# Modeled substitutions in a nanobody against the flagellar protein FliT from Limnobacter

## The target surface and the starting interface

The surface covered by the binder lies where a loop of the target runs into a helix. The loop is acidic and offers exposed backbone; the helix presents nonpolar side chains flanked by an acid and a base. The target is FliT from Limnobacter, and the sequence studied may be one domain of it. The binder is a nanobody of 113 residues, numbered sequentially. The structures and the binding outcomes alike were computed from predicted interfaces; nothing here was measured.

Target sequence: MNQFRPEPDAHPVIALYAQIAEQAARLLRSAQQSQWDEFALQEQQFSQLVQSLNNYPEDPQTLTESEILLRTVYLRQIMNDNDQTHQLVKLRTDELERALVLQNNADRLEKGYGE

Starting nanobody sequence: DVQLQASGGGSVQAGGSLRLSCVASQNISNMILMGWYRQVPGSQRERVALIVDGSTYYAGSVEGRFTISRDNAKNSIYLQMNNLKPEDSAVYYCRAVNRRAYWGQGTQVTVSS

Co-folded model of the target and the binder:
């Protein structure tokens, strides 16, 4: 399973990838449980963590081979969780849009009787 | 086990080109990291070029002159080395990593001024 932990003296970006992976998993769990208020707060935290990657170059010249592999594992985890989360968000959005359309049609039918 | 066979080394004048090949004994499509390292006697092996999940990375001293590529159908990776310099002289080793790590045997590159 993907339970790699960075060593204490590992490059700081590896700990950041671990934090992003943990937050991506929290987002997925909240979406699965329909906890959308918590999801909104967690998404803000996730975005801030991802923005912190801008402090590090993409080129792994300063990373060890083991760190490169661990980064790859975290990235695969993040992408997989994000894909599942995106699907759940899309389903929720589509359901809300359909409910709004149905309510609008019901409102029109009620108002039509009044002339 | 995966065995890696490197070839294509030789002697060349400064400014010349060489192409290294590394053939694997098994399918390489599941390798996470593949690459080339080089070693000068008395020094540690140094990273030259890597492919990691489809992205390529180069040591600063070779960027713009060397190109790593991969051909899964031939179970091979390549290193195209252009505009060679005497400081590129070394034994070049190919590397492949998934759950296990593998080294190829070296191929000598000698660049004369």
């Amino acid at each position: 399973m993907n339970q790699f932990r960075p060593e204490p003296d590992a490059h700081p970006v590896i700990a950041l990838y671990a934090q992003i992976a943990e937050q991506a998993a929290r987002l997925l769990r909240s979406a699965q449980q329909s906890q959308w208020d918590e999801f909104a707060l967690q998404e803000q935290q996730f975005s801030q963590l991802v923005q912190s990657l801008n402090n590090y170059p993409e080129d792994p010249q300063t990373l060890t081979e083991s760190e490169i592999l661990l980064r790859t594992v975290y990235l695969r985890q993040i992408m997989n969780d994000n894909d599942q989360t995106h699907q759940l968000v899309k389903l929720r959005t589509d359901e809300l849009e359909r409910a709004l359309v149905l309510q609008n049609n019901a409102d029109r039918l009620e108002k039509g009787y009044g002339e | 086990d995966v065995q890696l066979q490197a070839s294509g080394g030789g002697s060349v004048q400064a400014g010349g080109s060489l192409r290294l090949s590394c053939v694997a004994s098994q399918n390489i499509s599941n390798m996470i990291l593949m690459g080339w390292y080089r070693q000068v006697p008395g020094s540690q092996r140094e990273r030259v070029a890597l492919i990691v999940d489809g992205s390529t990375y180069y040591a600063g001293s070779v960027e713009g002159r060397f190109t790593i590529s991969r051909d899964n159908a031939k179970n091979s990776i390549y290193l195209q080395m252009n505009n060679l310099k005497p400081e590129d002289s070394a034994v070049y080793y190919c590397r492949a990593v998934n759950r296990r790590a593998y080294w190829g045997q070296g191929t000598q590159v000698t660049v004369s001024s």

In the starting model, CDR1 and CDR3 of the binder met the target helix: Ile32 lay against target Leu69 and Thr72, Leu33 against target Glu65, and Val97 against target Leu69, while Arg95 formed a salt bridge with target Glu65. From CDR2, Val52 touched target Ile68, Asp53 contacted target Thr72 and paired with target Arg76, and Tyr57 covered target Asp59 and Pro60. The backbone of Tyr58 hydrogen-bonded to target Gln61. Two framework side chains contributed further hydrogen bonds, Tyr37 to target Glu65 and Arg47 to the backbone of target Pro60 and Leu63. This design was the first template.

## Leu33→His with Val97→Pro

When Leu33→His and Val97→Pro were modeled together, the complex with the target was strongly destabilized. Leu33 in CDR1 had rested on target Glu65, and Val97 in CDR3 on target Leu69; neither replacement could be placed reliably. Proline's rigidity may have disturbed CDR3, but the pair was not separated. The template was kept.

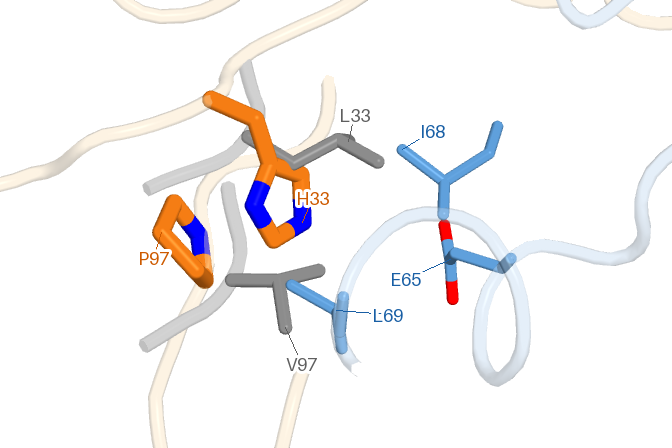
Leu33→His and Val97→Pro laid onto the earlier pose, with the old side chains gray, the new ones orange and target Glu65, Ile68 and Leu69 blue. Each close-up shows one of several predicted models, with close polar atoms joined by dashes; a bond that most other predictions lack is treated as absent in the text.

## Leu33→Ile

The Leu33→Ile variant was predicted to gain affinity for the target. Leu33 had touched only target Glu65, whereas Ile33 also reached target Ile68 and Leu69. The likely benefit was added nonpolar contact with the helix, from a side chain of the same size but different branching. Ile33 was carried forward into the template.

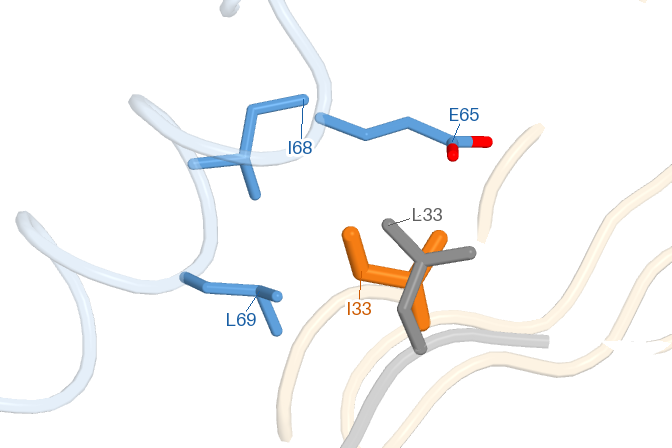
Close-up of Leu33→Ile with target Glu65, Ile68 and Leu69.

## Val52→Ser

The model suggested that Val52→Ser left affinity for the target far lower than before. Val52, in CDR2, had packed against target Ile68, and no dependable position was found for Ser52. Serine is smaller and more polar, so it probably made a poor partner for a nonpolar isoleucine. As the only substitution, it could be held responsible for the loss. Val52 was retained.

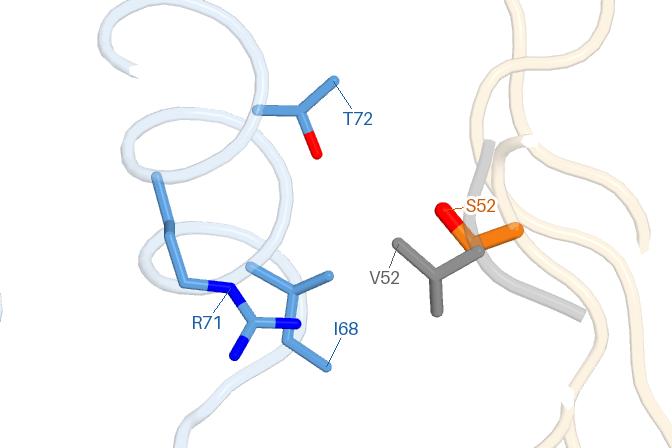
Val52→Ser laid onto the earlier pose, near target Ile68, Arg71 and Thr72.

## Tyr57→Asp with Val97→Asn

Tyr57→Asp and Val97→Asn, compared with the template, were predicted to reduce affinity for the target severely. In CDR2, Tyr57 had covered target Glu58, Asp59 and Pro60; in CDR3, Val97 had touched target Leu69. The model gave no trustworthy placement for either new residue. Asp57 would have set a negative charge beside two target acids, a plausible source of repulsion, although the share of each substitution remained unknown. Neither was adopted.

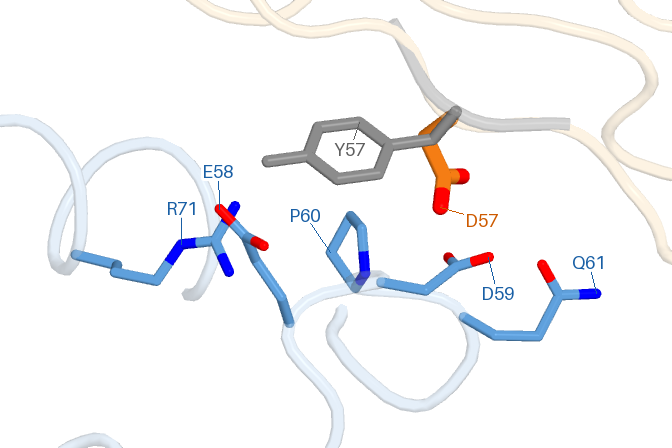
Tyr57→Asp laid onto the earlier pose, near target Glu58, Asp59, Pro60, Gln61 and Arg71.

## Ile33→Phe, Arg95→Lys and Asn98→Trp

The combination of Ile33→Phe, Arg95→Lys and Asn98→Trp was expected to weaken binding greatly. Ile33 had contacted target Glu65, Ile68 and Leu69, Arg95 had paired with target Glu65, and Asn98 had only grazed target Leu69. None of these contacts could be confirmed afterwards. Lysine keeps the positive charge of arginine, so charge loss does not explain the result; the bulk of the two new aromatic side chains may have been hard to accommodate. The template stood.

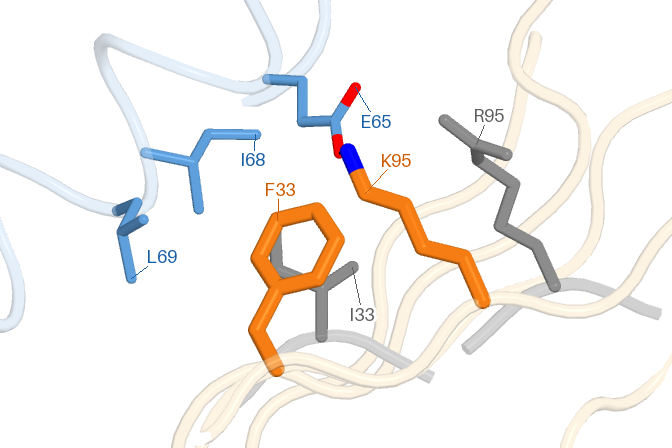
Close-up of Ile33→Phe and Arg95→Lys with target Glu65, Ile68 and Leu69.

## Asp53→Leu with Tyr58→Met

When Asp53→Leu and Tyr58→Met were modeled, the complex with the target was strongly destabilized. Asp53 in CDR2 had contacted target Thr72 and formed a salt bridge with target Arg76, while Tyr58 had made only slight contact with target Asp59 and Gln61. Neither new side chain settled in a credible position. Leucine carries no charge and cannot pair with arginine, which probably contributed. Both original residues stayed.

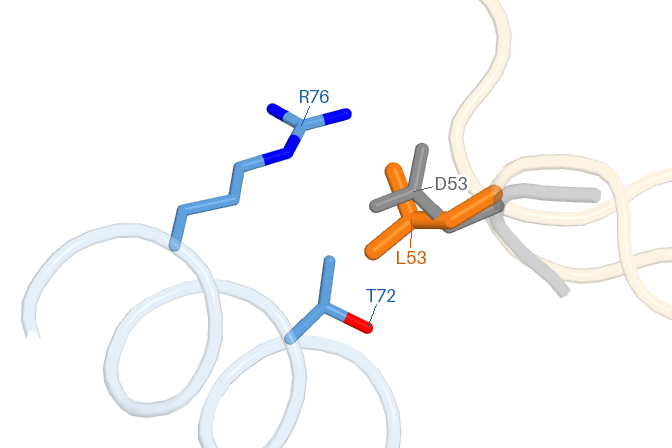
Asp53→Leu laid onto the earlier pose, near target Thr72 and Arg76.

## Asp53→Glu with Arg95→Ser

The variant with Asp53→Glu and Arg95→Ser was predicted to lose much of its affinity for the target. Two salt bridges were at stake: Asp53 with target Arg76 and Arg95 with target Glu65. Neither was recovered in a reliable pose. Glu53 kept the negative charge on a longer side chain, but Ser95 had no charge to offer target Glu65, a likely part of the loss. The template was unchanged.

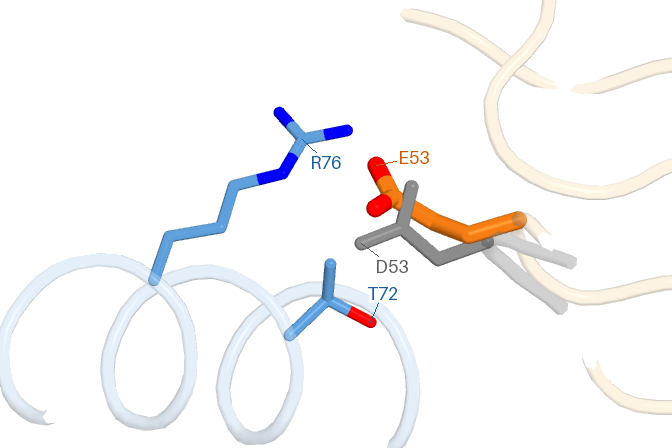
Asp53→Glu laid onto the earlier pose, near target Thr72 and Arg76.

## Tyr57→Leu with Asn98→Trp

The model suggested that Tyr57→Leu and Asn98→Trp left affinity for the target far lower than before. Tyr57 had covered target Glu58, Asp59 and Pro60, and Asn98 had lain at the margin of target Leu69. The new residues had no well-defined placement. Leucine is nonpolar but lacks tyrosine's aromatic ring and hydroxyl group, which may have mattered on this mixed surface. Neither substitution was kept.

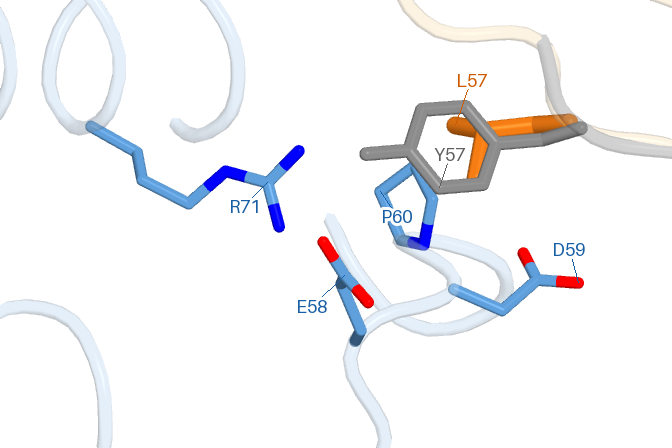
Tyr57→Leu laid onto the earlier pose, near target Glu58, Asp59, Pro60 and Arg71.

## Leu50→Ser with Asp53→Gln

Leu50→Ser and Asp53→Gln, compared with the template, were predicted to reduce affinity for the target by a large margin. Leu50, in CDR2, had made marginal contact with target Ile68; Asp53 had contacted target Thr72 and paired with target Arg76. Neither position was modeled with confidence after the change. Glutamine is polar but uncharged, so the salt bridge could not have survived, a probable contribution to the loss. The template remained.

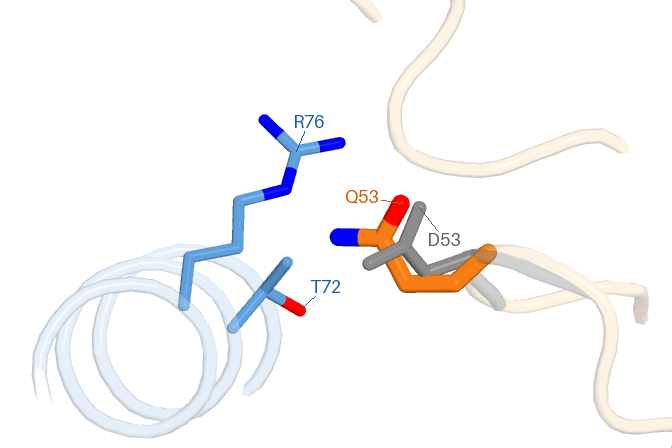
Asp53→Gln laid onto the earlier pose, near target Thr72 and Arg76.

## Tyr57→Gly, Tyr58→Ser and Ala59→Leu

Together, Tyr57→Gly, Tyr58→Ser and Ala59→Leu were expected to weaken binding greatly. Of these CDR2 neighbors, Tyr57 had the broadest contact, with target Glu58, Asp59 and Pro60. Tyr58 had lightly touched target Asp59 and Gln61, and Ala59 only target Gln61. No new contact could be assigned. Glycine has no side chain with which to replace the tyrosine's coverage, the likeliest weakness of the set. All three original residues were retained.

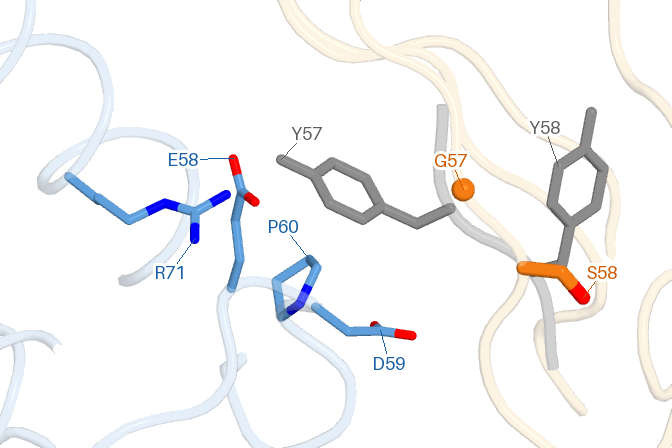
Tyr57→Gly and Tyr58→Ser laid onto the earlier pose, near target Glu58, Asp59, Pro60 and Arg71.

## Ile33→Leu, Asp53→Glu and Arg95→Phe

When Ile33→Leu, Asp53→Glu and Arg95→Phe were modeled, the complex with the target was strongly destabilized. Ile33 had spanned target Glu65, Ile68 and Leu69, Asp53 had paired with target Arg76, and Arg95 with target Glu65. The variant had no dependable interface. Leu33 merely restored the starting residue, so it was unlikely to account for the whole loss; Phe95, being uncharged, could not have kept the salt bridge. Nothing was carried forward.

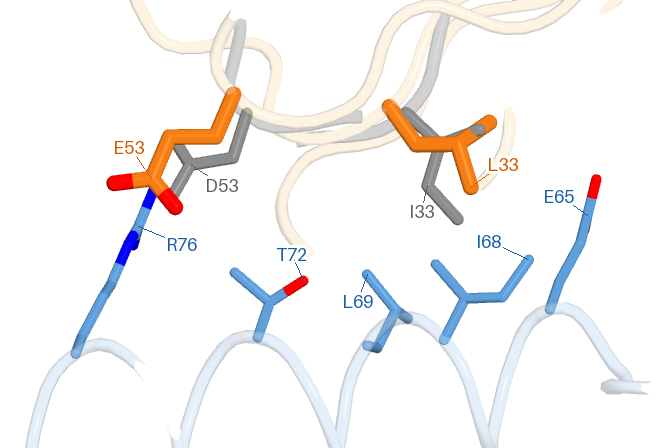
Ile33→Leu and Asp53→Glu laid onto the earlier pose, near target Glu65, Ile68, Leu69, Thr72 and Arg76.

## Ile32→Trp, Val52→Glu and Tyr57→Met

The variant with Ile32→Trp, Val52→Glu and Tyr57→Met was predicted to lose much of its affinity for the target. Ile32 had rested on target Leu69 and Thr72, Val52 on target Ile68, and Tyr57 on target Glu58, Asp59 and Pro60. All three contacts were left without a reliable successor. A charged Glu52 facing nonpolar target Ile68 was probably unfavorable, though the three effects could not be separated. The template was kept.

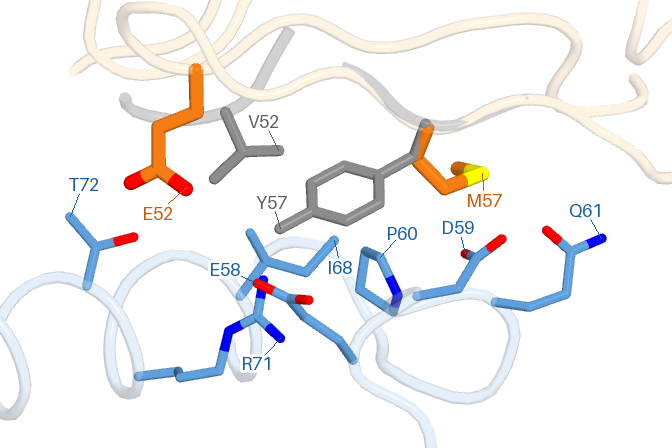
Tyr57→Met and Val52→Glu laid onto the earlier pose, near target Glu58, Asp59, Pro60, Gln61, Ile68, Arg71 and Thr72.

## Met31→Phe with Val97→Asn

The model suggested that Met31→Phe and Val97→Asn left affinity for the target higher than before. Residue 31, in CDR1, had no lasting target contact either before or after. At position 97, contact with target Leu69 gave way to a hydrogen bond with target Glu65, and the neighboring Ile32 added contact with target Arg76. A polar asparagine plausibly suits the acidic glutamate, but the pair was not separated. Phe31 and Asn97 both joined the template.

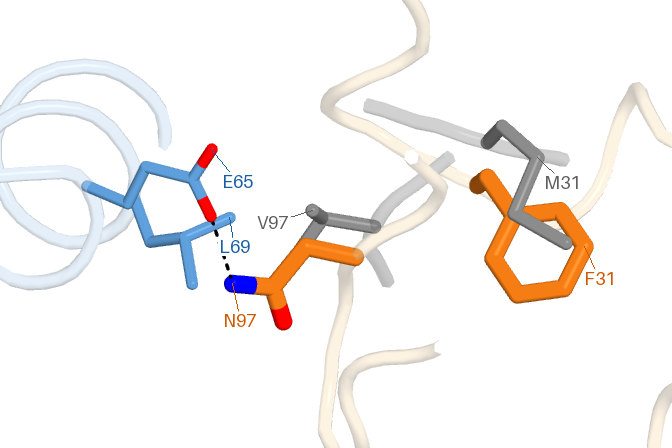
Close-up of Val97→Asn and Met31→Phe with target Glu65 and Leu69.

## Met34→Leu, Tyr58→Asp and Ala59→Lys

Met34→Leu, Tyr58→Asp and Ala59→Lys, compared with the template, were predicted to enhance affinity for the target. Met34, in CDR1, had no stable target contact, and neither did Leu34. The backbone hydrogen bond from residue 58 to target Gln61 disappeared, as did the slight touch of Ala59, but the backbone of Gly60 now bonded to target Gln61. This exchange may explain why the loss at 58 was tolerated; the contacts do not show where the net gain arose. All three substitutions were carried forward.

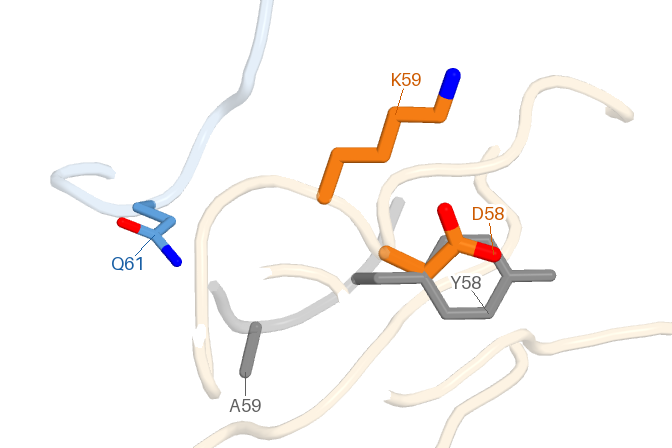
Close-up of Tyr58→Asp and Ala59→Lys with target Gln61.

## Ile32→Glu, Ile33→Lys and Asn98→Leu

The combination of Ile32→Glu, Ile33→Lys and Asn98→Leu was expected to weaken binding greatly. Ile32 had contacted target Leu69, Thr72 and Arg76, and Ile33 target Glu65, Ile68 and Leu69; Asn98 had sat at the edge of target Leu69. None of the replacements had a credible placement. Charged side chains at 32 and 33 were probably poor matches for the nonpolar part of the helix. The template was retained.

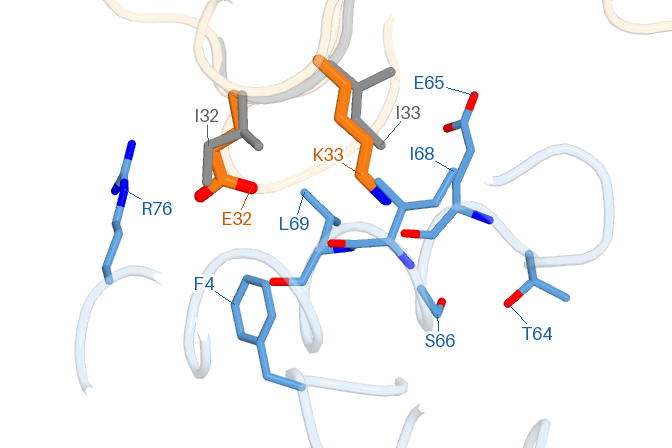
Ile32→Glu and Ile33→Lys laid onto the earlier pose, near target residues including Glu65, Ile68, Leu69 and Arg76.

## Arg99→Ser

When Arg99→Ser was modeled, the complex with the target was essentially unaffected. Arg99, in CDR3, had no lasting contact with the target, and Ser99 had none either. Removing a positive charge here probably mattered little because the side chain lay outside the interface. With no predicted advantage, the substitution was not adopted.

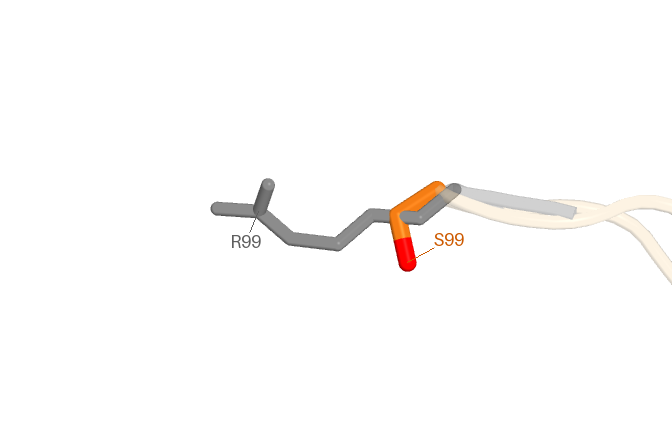
Close-up of Arg99→Ser, with no target residue close enough to be drawn.

## The best design and what this target wants

The best design overall was the template that combined Leu33→Ile, Met31→Phe, Val97→Asn, Met34→Leu, Tyr58→Asp and Ala59→Lys. Its predicted affinity was far better than that of the starting nanobody, though its modeled interface carried only moderate confidence.

Final nanobody sequence: DVQLQASGGGSVQAGGSLRLSCVASQNISNFIILGWYRQVPGSQRERVALIVDGSTYDKGSVEGRFTISRDNAKNSIYLQMNNLKPEDSAVYYCRANNRRAYWGQGTQVTVSS

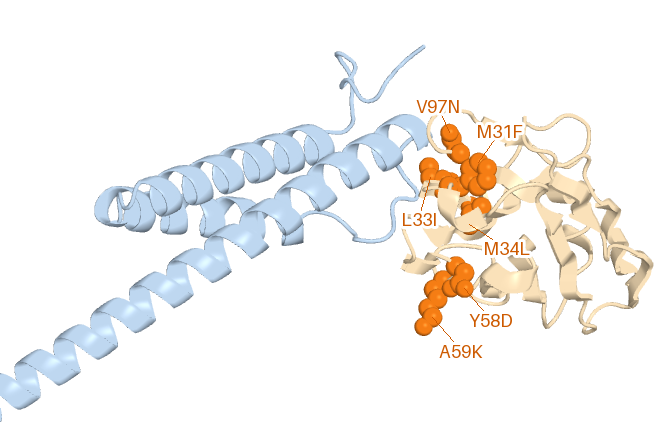
The whole final complex, with the target pale blue, the binder pale orange and the side chains that differ from the start shown as orange spheres.

The predictions favored a nonpolar center bordered by matched charges. Against target Ile68 and Leu69, they favored compact aliphatic side chains at binder positions 32, 33 and 52. The support was clearest for isoleucine over leucine at 33 and valine over serine at 52, since each was tested alone. Charged or bulky aromatic replacements at 32 and 33 appeared only in losing combinations, and are best avoided with that reservation.

At the borders, Asp53 faced target Arg76 and Arg95 faced target Glu65. Every variant that altered either residue fared far worse, even when the charge was preserved, but always alongside other substitutions. Keeping both exact residues is therefore the cautious choice. The same holds for Tyr57 over target Glu58, Asp59 and Pro60, where aspartate, leucine, glycine and methionine all occurred in losing combinations. Tyr37 and Arg47 were never varied, and their modeled hydrogen bonds are reasons to preserve them.

Other positions appeared more permissive. Asn97 could bond to target Glu65 and was accepted in one improved combination, despite appearing in an earlier losing one. Asp58 and Lys59 were accepted together while the backbone of Gly60 held target Gln61. Position 99 tolerated serine without a predicted gain. The predictions thus favor protecting the nonpolar center, both salt bridges and Tyr57, and exploring change mainly around them.